The target is Migration and invasion enhancer 1 from Nematocera.

Target sequence: MSQREELNQKPHVDIEYCNVCNSKPQCLELAGLIREQIPEAEVVCRTGRRGSFEVQINDTLVHSKLSSLAFPRYEEVVQNVRNARDGLPVNKVTEQPITDCVVQ

Starting nanobody, numbered sequentially along the chain: EVQVVESGGGLVQPGGSLRLSCAASGFSFGISYNLIAWYRQAPGNQHERVAIIDDDGNAFYPDSVKGRFTISRDNAKNTGYLQMNSLKSEDTAVYYCARIVEDEYTMLVDIYWGQGTQVTVSS

Backbone model:
Amino acid sequence: MSQREELNQKPHVDIEYCNVCNSKPQCLELAGLIREQIPEAEVVCRTGRRGSFEVQINDTLVHSKLSSLAFPRYEEVVQNVRNARDGLPVNKVTEQPITDCVVQ
Amino acid sequence: EVQVVESGGGLVQPGGSLRLSCAASGFSFGISYNLIAWYRQAPGNQHERVAIIDDDGNAFYPDSVKGRFTISRDNAKNTGYLQMNSLKSEDTAVYYCARIVEDEYTMLVDIYWGQGTQVTVSS
Repeated sequence: MSQREELNQKPHVDIEYCNVCNSKPQCLELAGLIREQIPEAEVVCRTGRRGSFEVQINDTLVHSKLSSLAFPRYEEVVQNVRNARDGLPVNKVTEQPITDCVVQ
Repeated sequence: EVQVVESGGGLVQPGGSLRLSCAASGFSFGISYNLIAWYRQAPGNQHERVAIIDDDGNAFYPDSVKGRFTISRDNAKNTGYLQMNSLKSEDTAVYYCARIVEDEYTMLVDIYWGQGTQVTVSS
């Protein structure tokens, strides 16, 4: 069983960030946190759209700052990368403000 | 071998100040980007980032410490600092310095942690 790390995919994480917003530090922080926990992960920080911080894991979008207007919870991104390594589903990171609970 | 060493922790009364230092050495490779960050962990197990500063000196803080904590760096000494003012009991934690670096050739991003320094804010 332990000899089957190959059954676990090497996660590919793509983070689009806004250079003019000075978001590169946030991208590198997240990249470093991911690689600390999942050393086999490939993490790419690339410049993109104004206002962006868009996290994709194996081509699945798990966070969009363009939509949520917020940075992701980093611990949830790391857990999703761990899930992807382990062949488990990845899920959207928490994005909703709590004050809008009434819309259910 | 990379080493990151924190110092300056201790016991202080509410409203007091401490200055933490983060000295790093042993980088034997070219670095294209170098961040210094401070995290803290109170009893429990979640780290909270309280400050980060980039190569250009741009600093970022969460609301919990904004206006009270100031991160700075001295690149000639390869040392970062965290000035902590108006300390409150909820600031009690182990403080960890982290160096987040991008290798110039491999483009890999890695974090190097210090051992932690205890800060206790108590009457």

Every structure and every effect on binding described here comes from computation, not experiment.

## Step 1: L35Y

Next to the starting design, our first template, the L35Y variant is predicted to bind far worse. The binder's L35, in CDR1, rests against target P25 and L28, whereas the tyrosine variant has no reliably modelled complex. A bulky ring probably does not fit so close to the target helix.

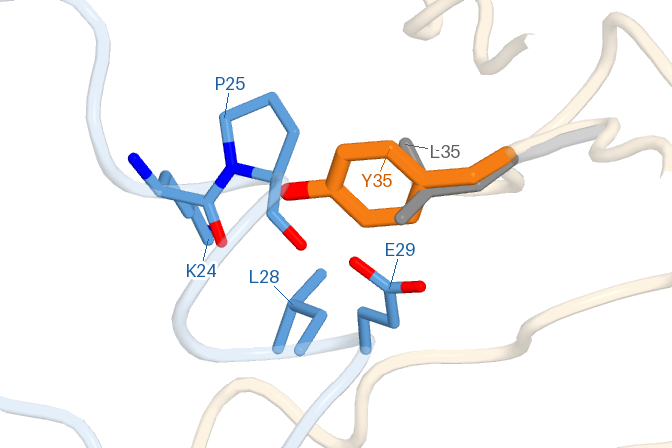
L35Y overlaid on the template's pose, with the old side chain gray, the new one orange and target K24, P25, L28 and E29 blue. These views use one predicted model apiece and draw its polar contacts as dashes; a bond that most other predictions lack is treated as absent in the text.

## Step 2: L35F

Given L35F, predicted binding drops sharply, and again no dependable pose emerges. Phenylalanine lacks tyrosine's hydroxyl, so the shared failure points to the size and rigidity of the ring beside target P25 and L28. The template keeps leucine.

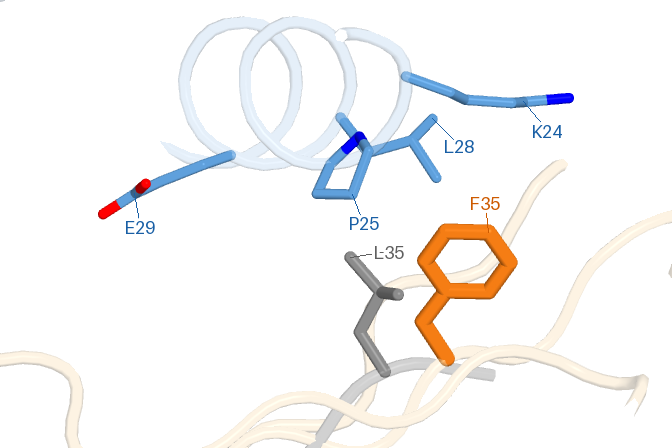
L35F near target K24, P25, L28 and E29.

## Step 3: Y33F

With Y33F, computed binding remains essentially unchanged. Either ring at this CDR1 position lies against target K24 and L28, which suggests that the hydroxyl adds little. A tie does not replace the template, so Y33 stays.

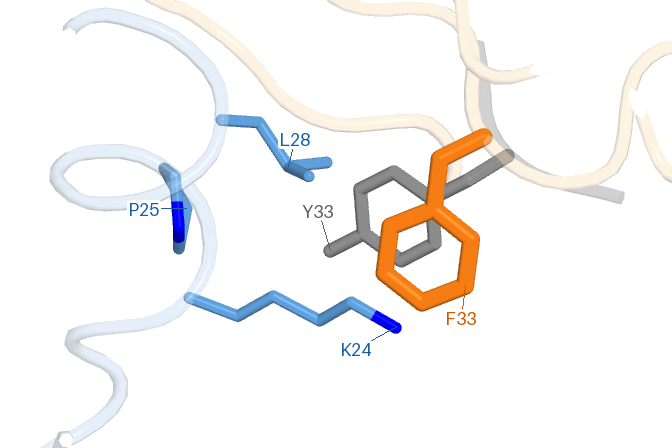
Y33F beside target K24, P25 and L28.

## Step 4: I100K

I100K severely hurts predicted binding. The binder's I100, in CDR3, contacts target L28 and E29, and the lysine variant cannot be placed with confidence. Although lysine could in principle pair with E29, the cost of burying a charge beside L28 likely outweighs that attraction.

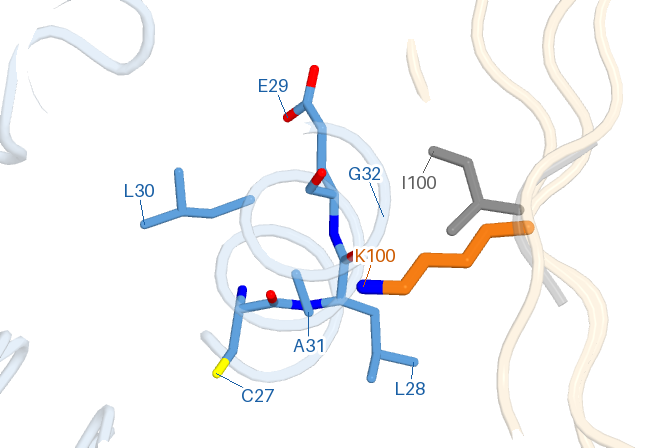
I100K overlaid on the template's pose, near target L28, E29, A31 and G32.

## Step 5: I52D+L108I

The prediction for I52D+L108I is that binding is far down, with no trustworthy pose. In the template, I52 of CDR2 leans on target E29, and L108 of CDR3 on target R35. Placing an aspartate next to a glutamate invites charge repulsion, making I52D a plausible cause, but the paired substitutions cannot be judged separately.

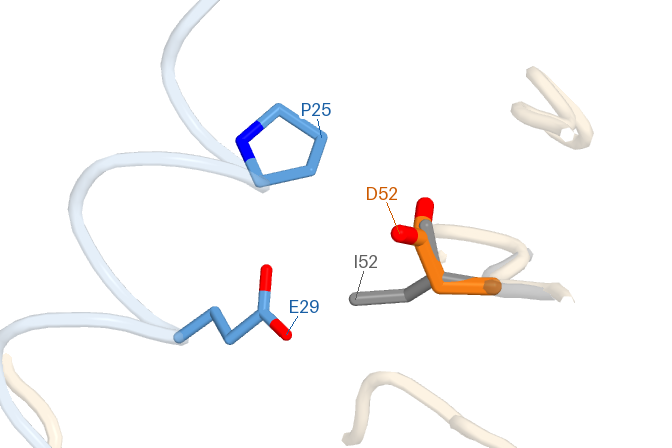
I52D overlaid on the template's pose, beside target P25 and E29.

## Step 6: F60Y+L108E

F60Y+L108E appears inconsequential for predicted binding. In CDR2, tyrosine covers target P25 as phenylalanine does. The binder's E108 retains leucine's contact with target R35 and adds a salt bridge to it. Such a bridge need not bring a net gain, since both charges give up some water to form it. Neither substitution is kept.

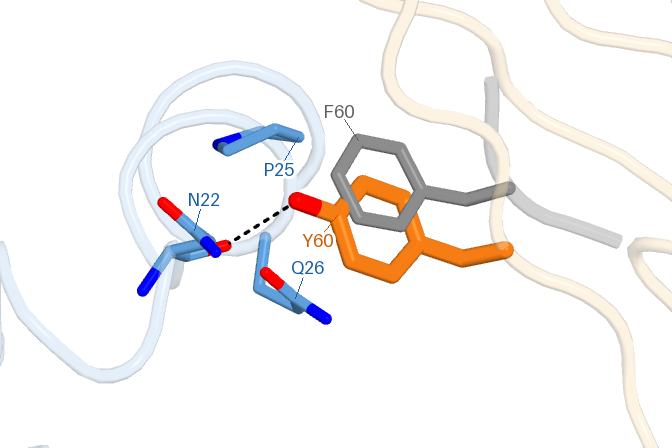
F60Y near target N22, P25 and Q26.

## Step 7: L35V+V109D

Compared with the template, L35V+V109D is expected to bind far worse, and its pose is uncertain. The binder's V109, in CDR3, sits against target L28 and A31 and has a backbone hydrogen bond with R35. Aspartate would bring charge onto that nonpolar patch, while the shorter, branched V35 might fit poorly against target P25 and L28. Either could contribute.

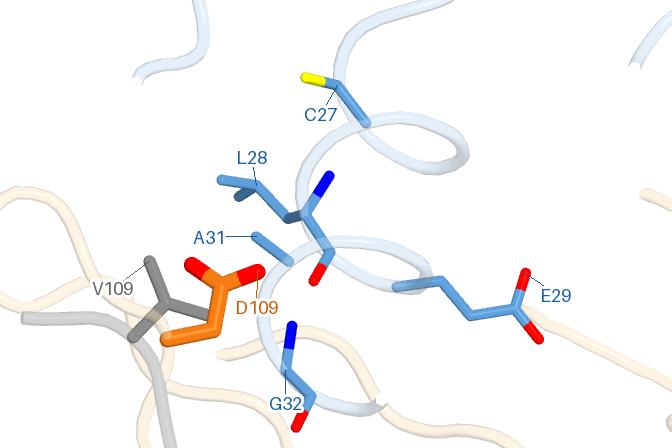
V109D overlaid on the template's pose, near target L28, E29, A31 and G32.

## Step 8: V109E+D110L

With V109E+D110L, modelled binding falls steeply and no convincing complex forms. This pair puts an acid beside target L28 and A31 again, and also removes the salt bridge from binder D110 to target R35. The loop's net charge is unchanged, so the placement of its charged and nonpolar groups seems to matter.

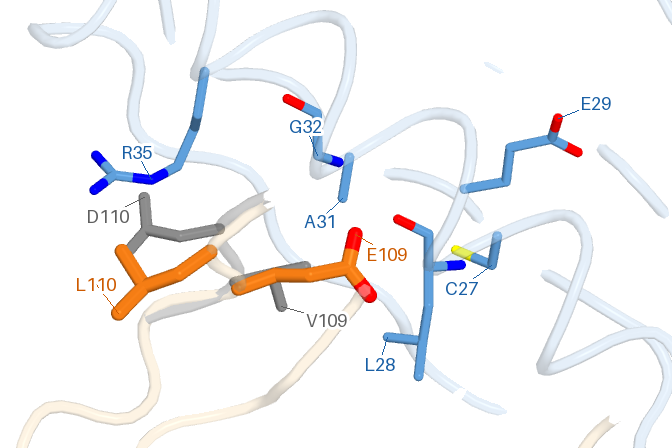
V109E+D110L overlaid on the template's pose, near target L28, A31, G32 and R35.

## Step 9: F60L

For F60L, predicted binding improves relative to the template. The binder's F60 lies against target P25, whereas L60 only grazes Q26. Less contact gives a better result here, which the contacts alone do not explain. F60L enters the template.

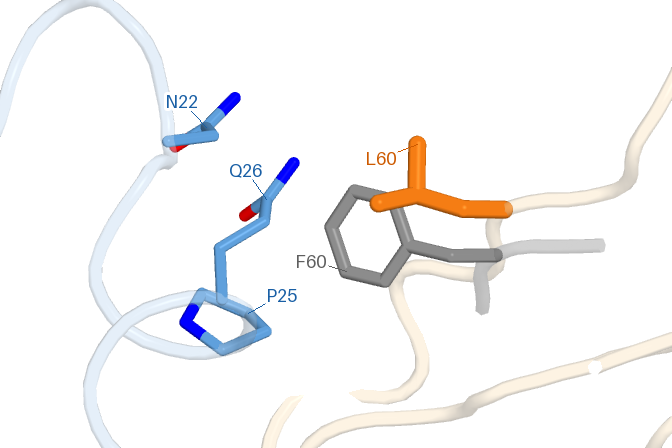
F60L beside target N22, P25 and Q26.

## Step 10: L60Y+L108G

L60Y+L108G hurts computed binding. Binder position 60 trades its faint touch on target Q26 for packing against target V103, while G108 has no lasting contact in place of leucine's with R35. Glycine may also loosen CDR3, and restoring a ring at 60 may undo the previous gain. The template keeps both leucines.

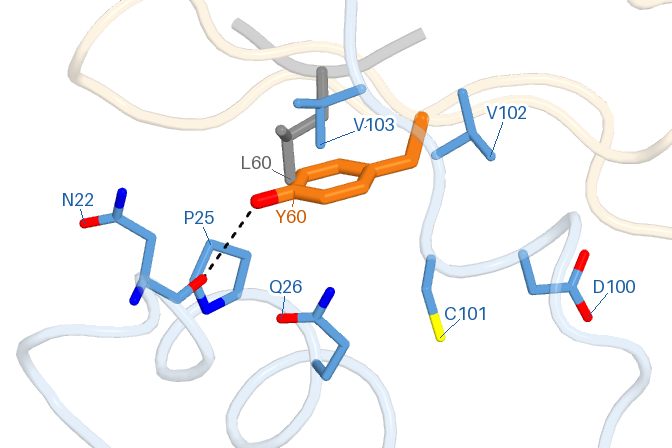
L60Y with target N22, P25, Q26 and the stretch from D100 to V103.

## Step 11: Y33H

The call for Y33H is that predicted binding is up. Histidine preserves the packing against target K24 and L28 and adds a hydrogen bond to K24. Elsewhere, binder I52 and L60 both gain contact with target P25.

An unprotonated ring nitrogen can accept a hydrogen bond from lysine, which may explain why histidine helps where phenylalanine makes no difference. The template now carries Y33H+F60L.

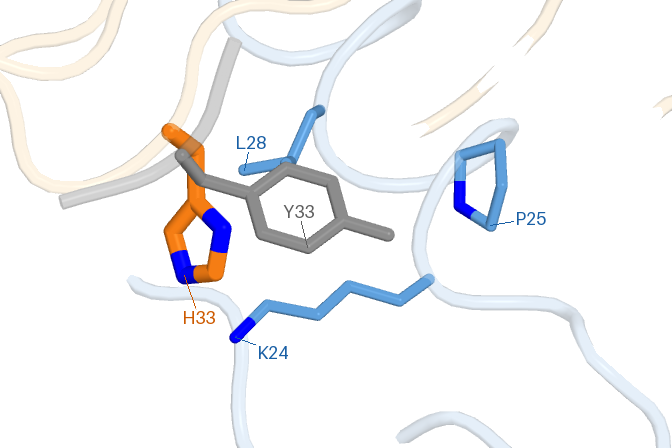
Y33H beside target K24, P25 and L28.

## Step 12: V109L+I111L

V109L+I111L appears strongly detrimental to modelled binding. L109 keeps the backbone hydrogen bond with target R35 but loses valine's packing on L28 and A31. Nearby in CDR3, the template's I111 touches target G32 and L33, while L111 reaches only G32.

The binder also shifts. Its R49 and I52 gain packing on target E29, and its D54 on P25, but I100 leaves E29 and L108 leaves R35. Both substitutions preserve hydrophobicity, so side-chain shape probably matters along this helix. Neither is kept.

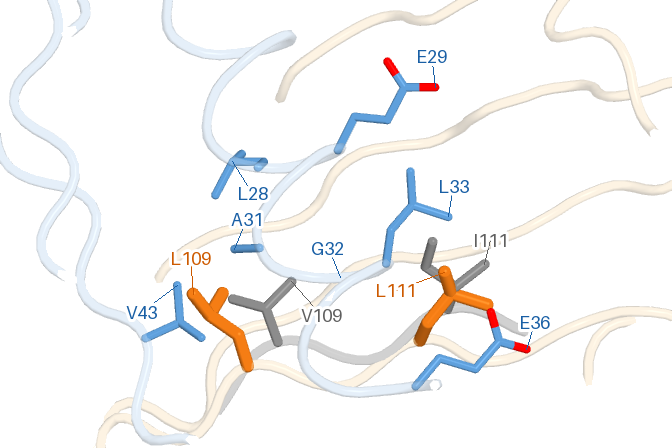
V109L+I111L near target L28, A31, G32, L33 and E36.

## Step 13: H33W+I111L

Next to the template, H33W+I111L is predicted to bind worse. Tryptophan still contacts target K24 and L28 but lacks histidine's hydrogen bond, and L111 this time retains both G32 and L33. The pose moves, taking binder I52 and L60 off target P25. The lost bond and larger ring offer a reasonable explanation, though I111L may share responsibility.

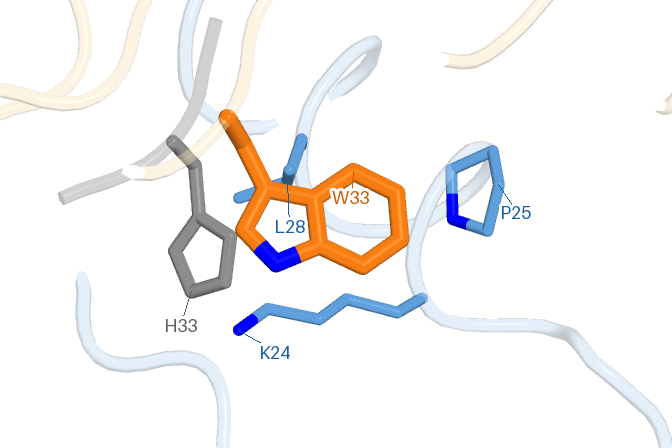
H33W beside target K24, P25 and L28.

## Step 14: V109Y+I111R

Given V109Y+I111R, expected binding drops greatly, leaving no credible pose. The template's V109 and I111 fit against target L28, A31, G32 and L33. Alanine and glycine let a partner come very close to a helix, so there may be little room for an aromatic ring and a long, charged side chain.

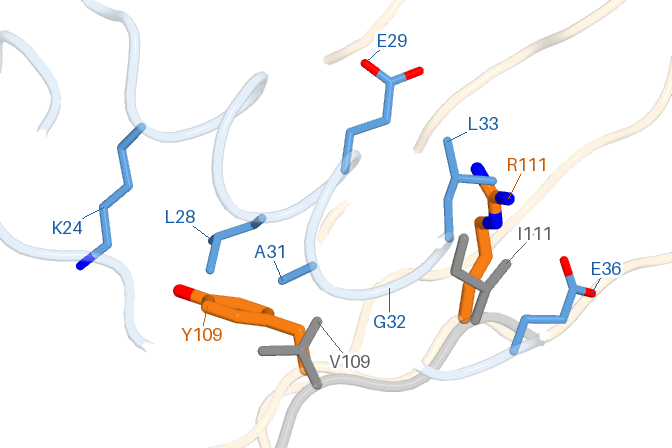
V109Y+I111R overlaid on the template's pose, near target L28, A31, G32, L33 and E36.

## Step 15: L108V

With L108V, predicted binding holds about level. Valine lies against target R35 as leucine does, and binder I52 picks up contact with target E29. Together with step 6, this suggests that position 108 accepts quite different side chains. The template retains L108.

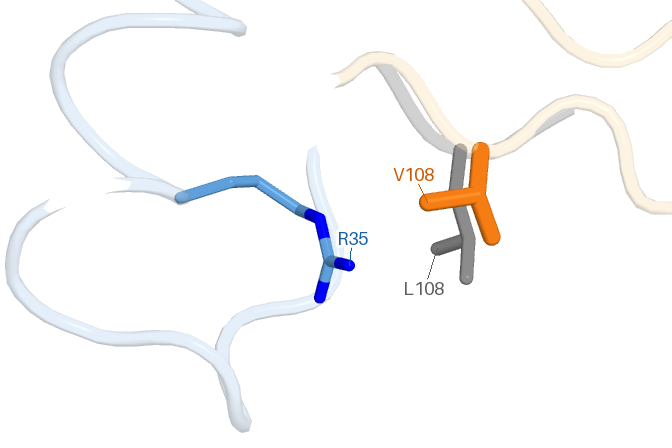
L108V beside target R35.

## Step 16: L35A+E102Q

L35A+E102Q greatly helps predicted binding. Alanine keeps leucine's contact with target L28 and gives up P25. In CDR3, E102 merely brushes target L28, whereas Q102 rests on the target's strand residue C45 and hydrogen-bonds to its backbone.

The binder settles differently, with R49 and I52 gaining packing on target E29, and D54 on K24. In exchange, binder H33 leaves L28, I52 leaves P25, and framework Y39 loses its hydrogen bond to E29.

Glutamine's amide can donate a hydrogen bond that a charged glutamate cannot, and alanine may make room for the new pose. Neither is tested alone, so the credit belongs to the pair, and both are kept.

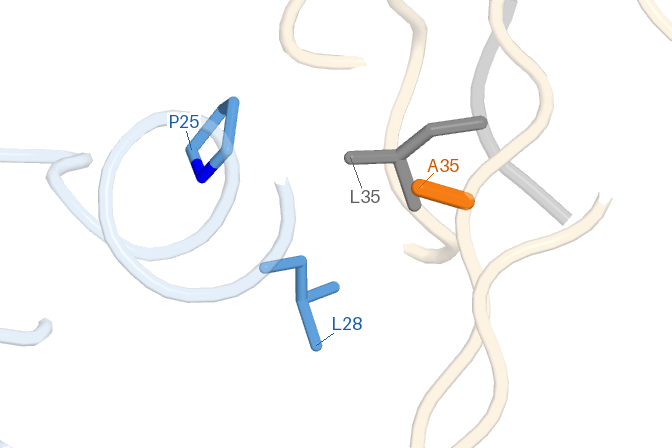
L35A beside target P25 and L28.

## The resulting design

The top-ranked variant is Y33H+L35A+F60L+E102Q. It is predicted to bind far better than the start, and its interface is modelled with confidence.

Final sequence: EVQVVESGGGLVQPGGSLRLSCAASGFSFGISHNAIAWYRQAPGNQHERVAIIDDDGNALYPDSVKGRFTISRDNAKNTGYLQMNSLKSEDTAVYYCARIVQDEYTMLVDIYWGQGTQVTVSS

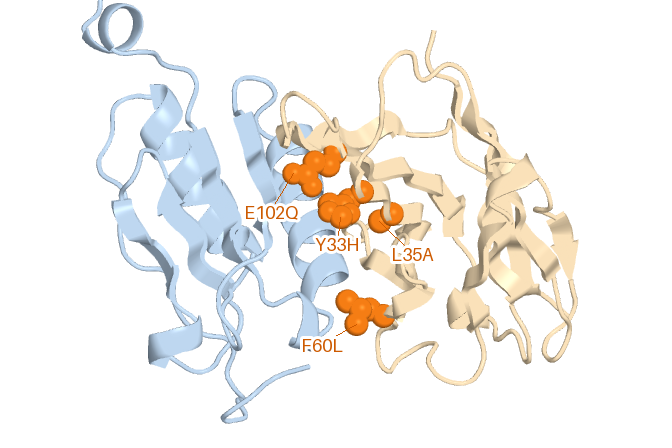
The whole final complex, with the target pale blue, the binder pale orange and the side chains of Y33H+L35A+F60L+E102Q as orange spheres.

## What the target wants

The predictions favor compact nonpolar side chains along the target helix from L28 to E36. Binder I100 and V109 cover L28, V109 also meets A31, and I111 lies over G32. Every variant that alters these binder positions fares worse, although only I100K is tested alone.

Around this core, the models favor complementary polar partners: H33, D55 and D56 for target K24, framework R49 for E29, and D110 for R35. Framework W113 rests on target E36. CDR3 also engages the target strand, with Q102 at C45, M107 at V44, L108 at E42, and a hydrogen bond between the backbones of V109 and target V43.

Among the side chains tried, predicted binding is best with histidine at 33, leucine at 60, and alanine at 35 together with glutamine at 102, while 108 is comparatively permissive. The predictions argue against aromatic rings at 35 and lysine at 100. Less directly, the paired substitutions warn against acids at 52 or 109, extra bulk or altered branching at 109 and 111, and giving up the salt bridge from D110 to target R35.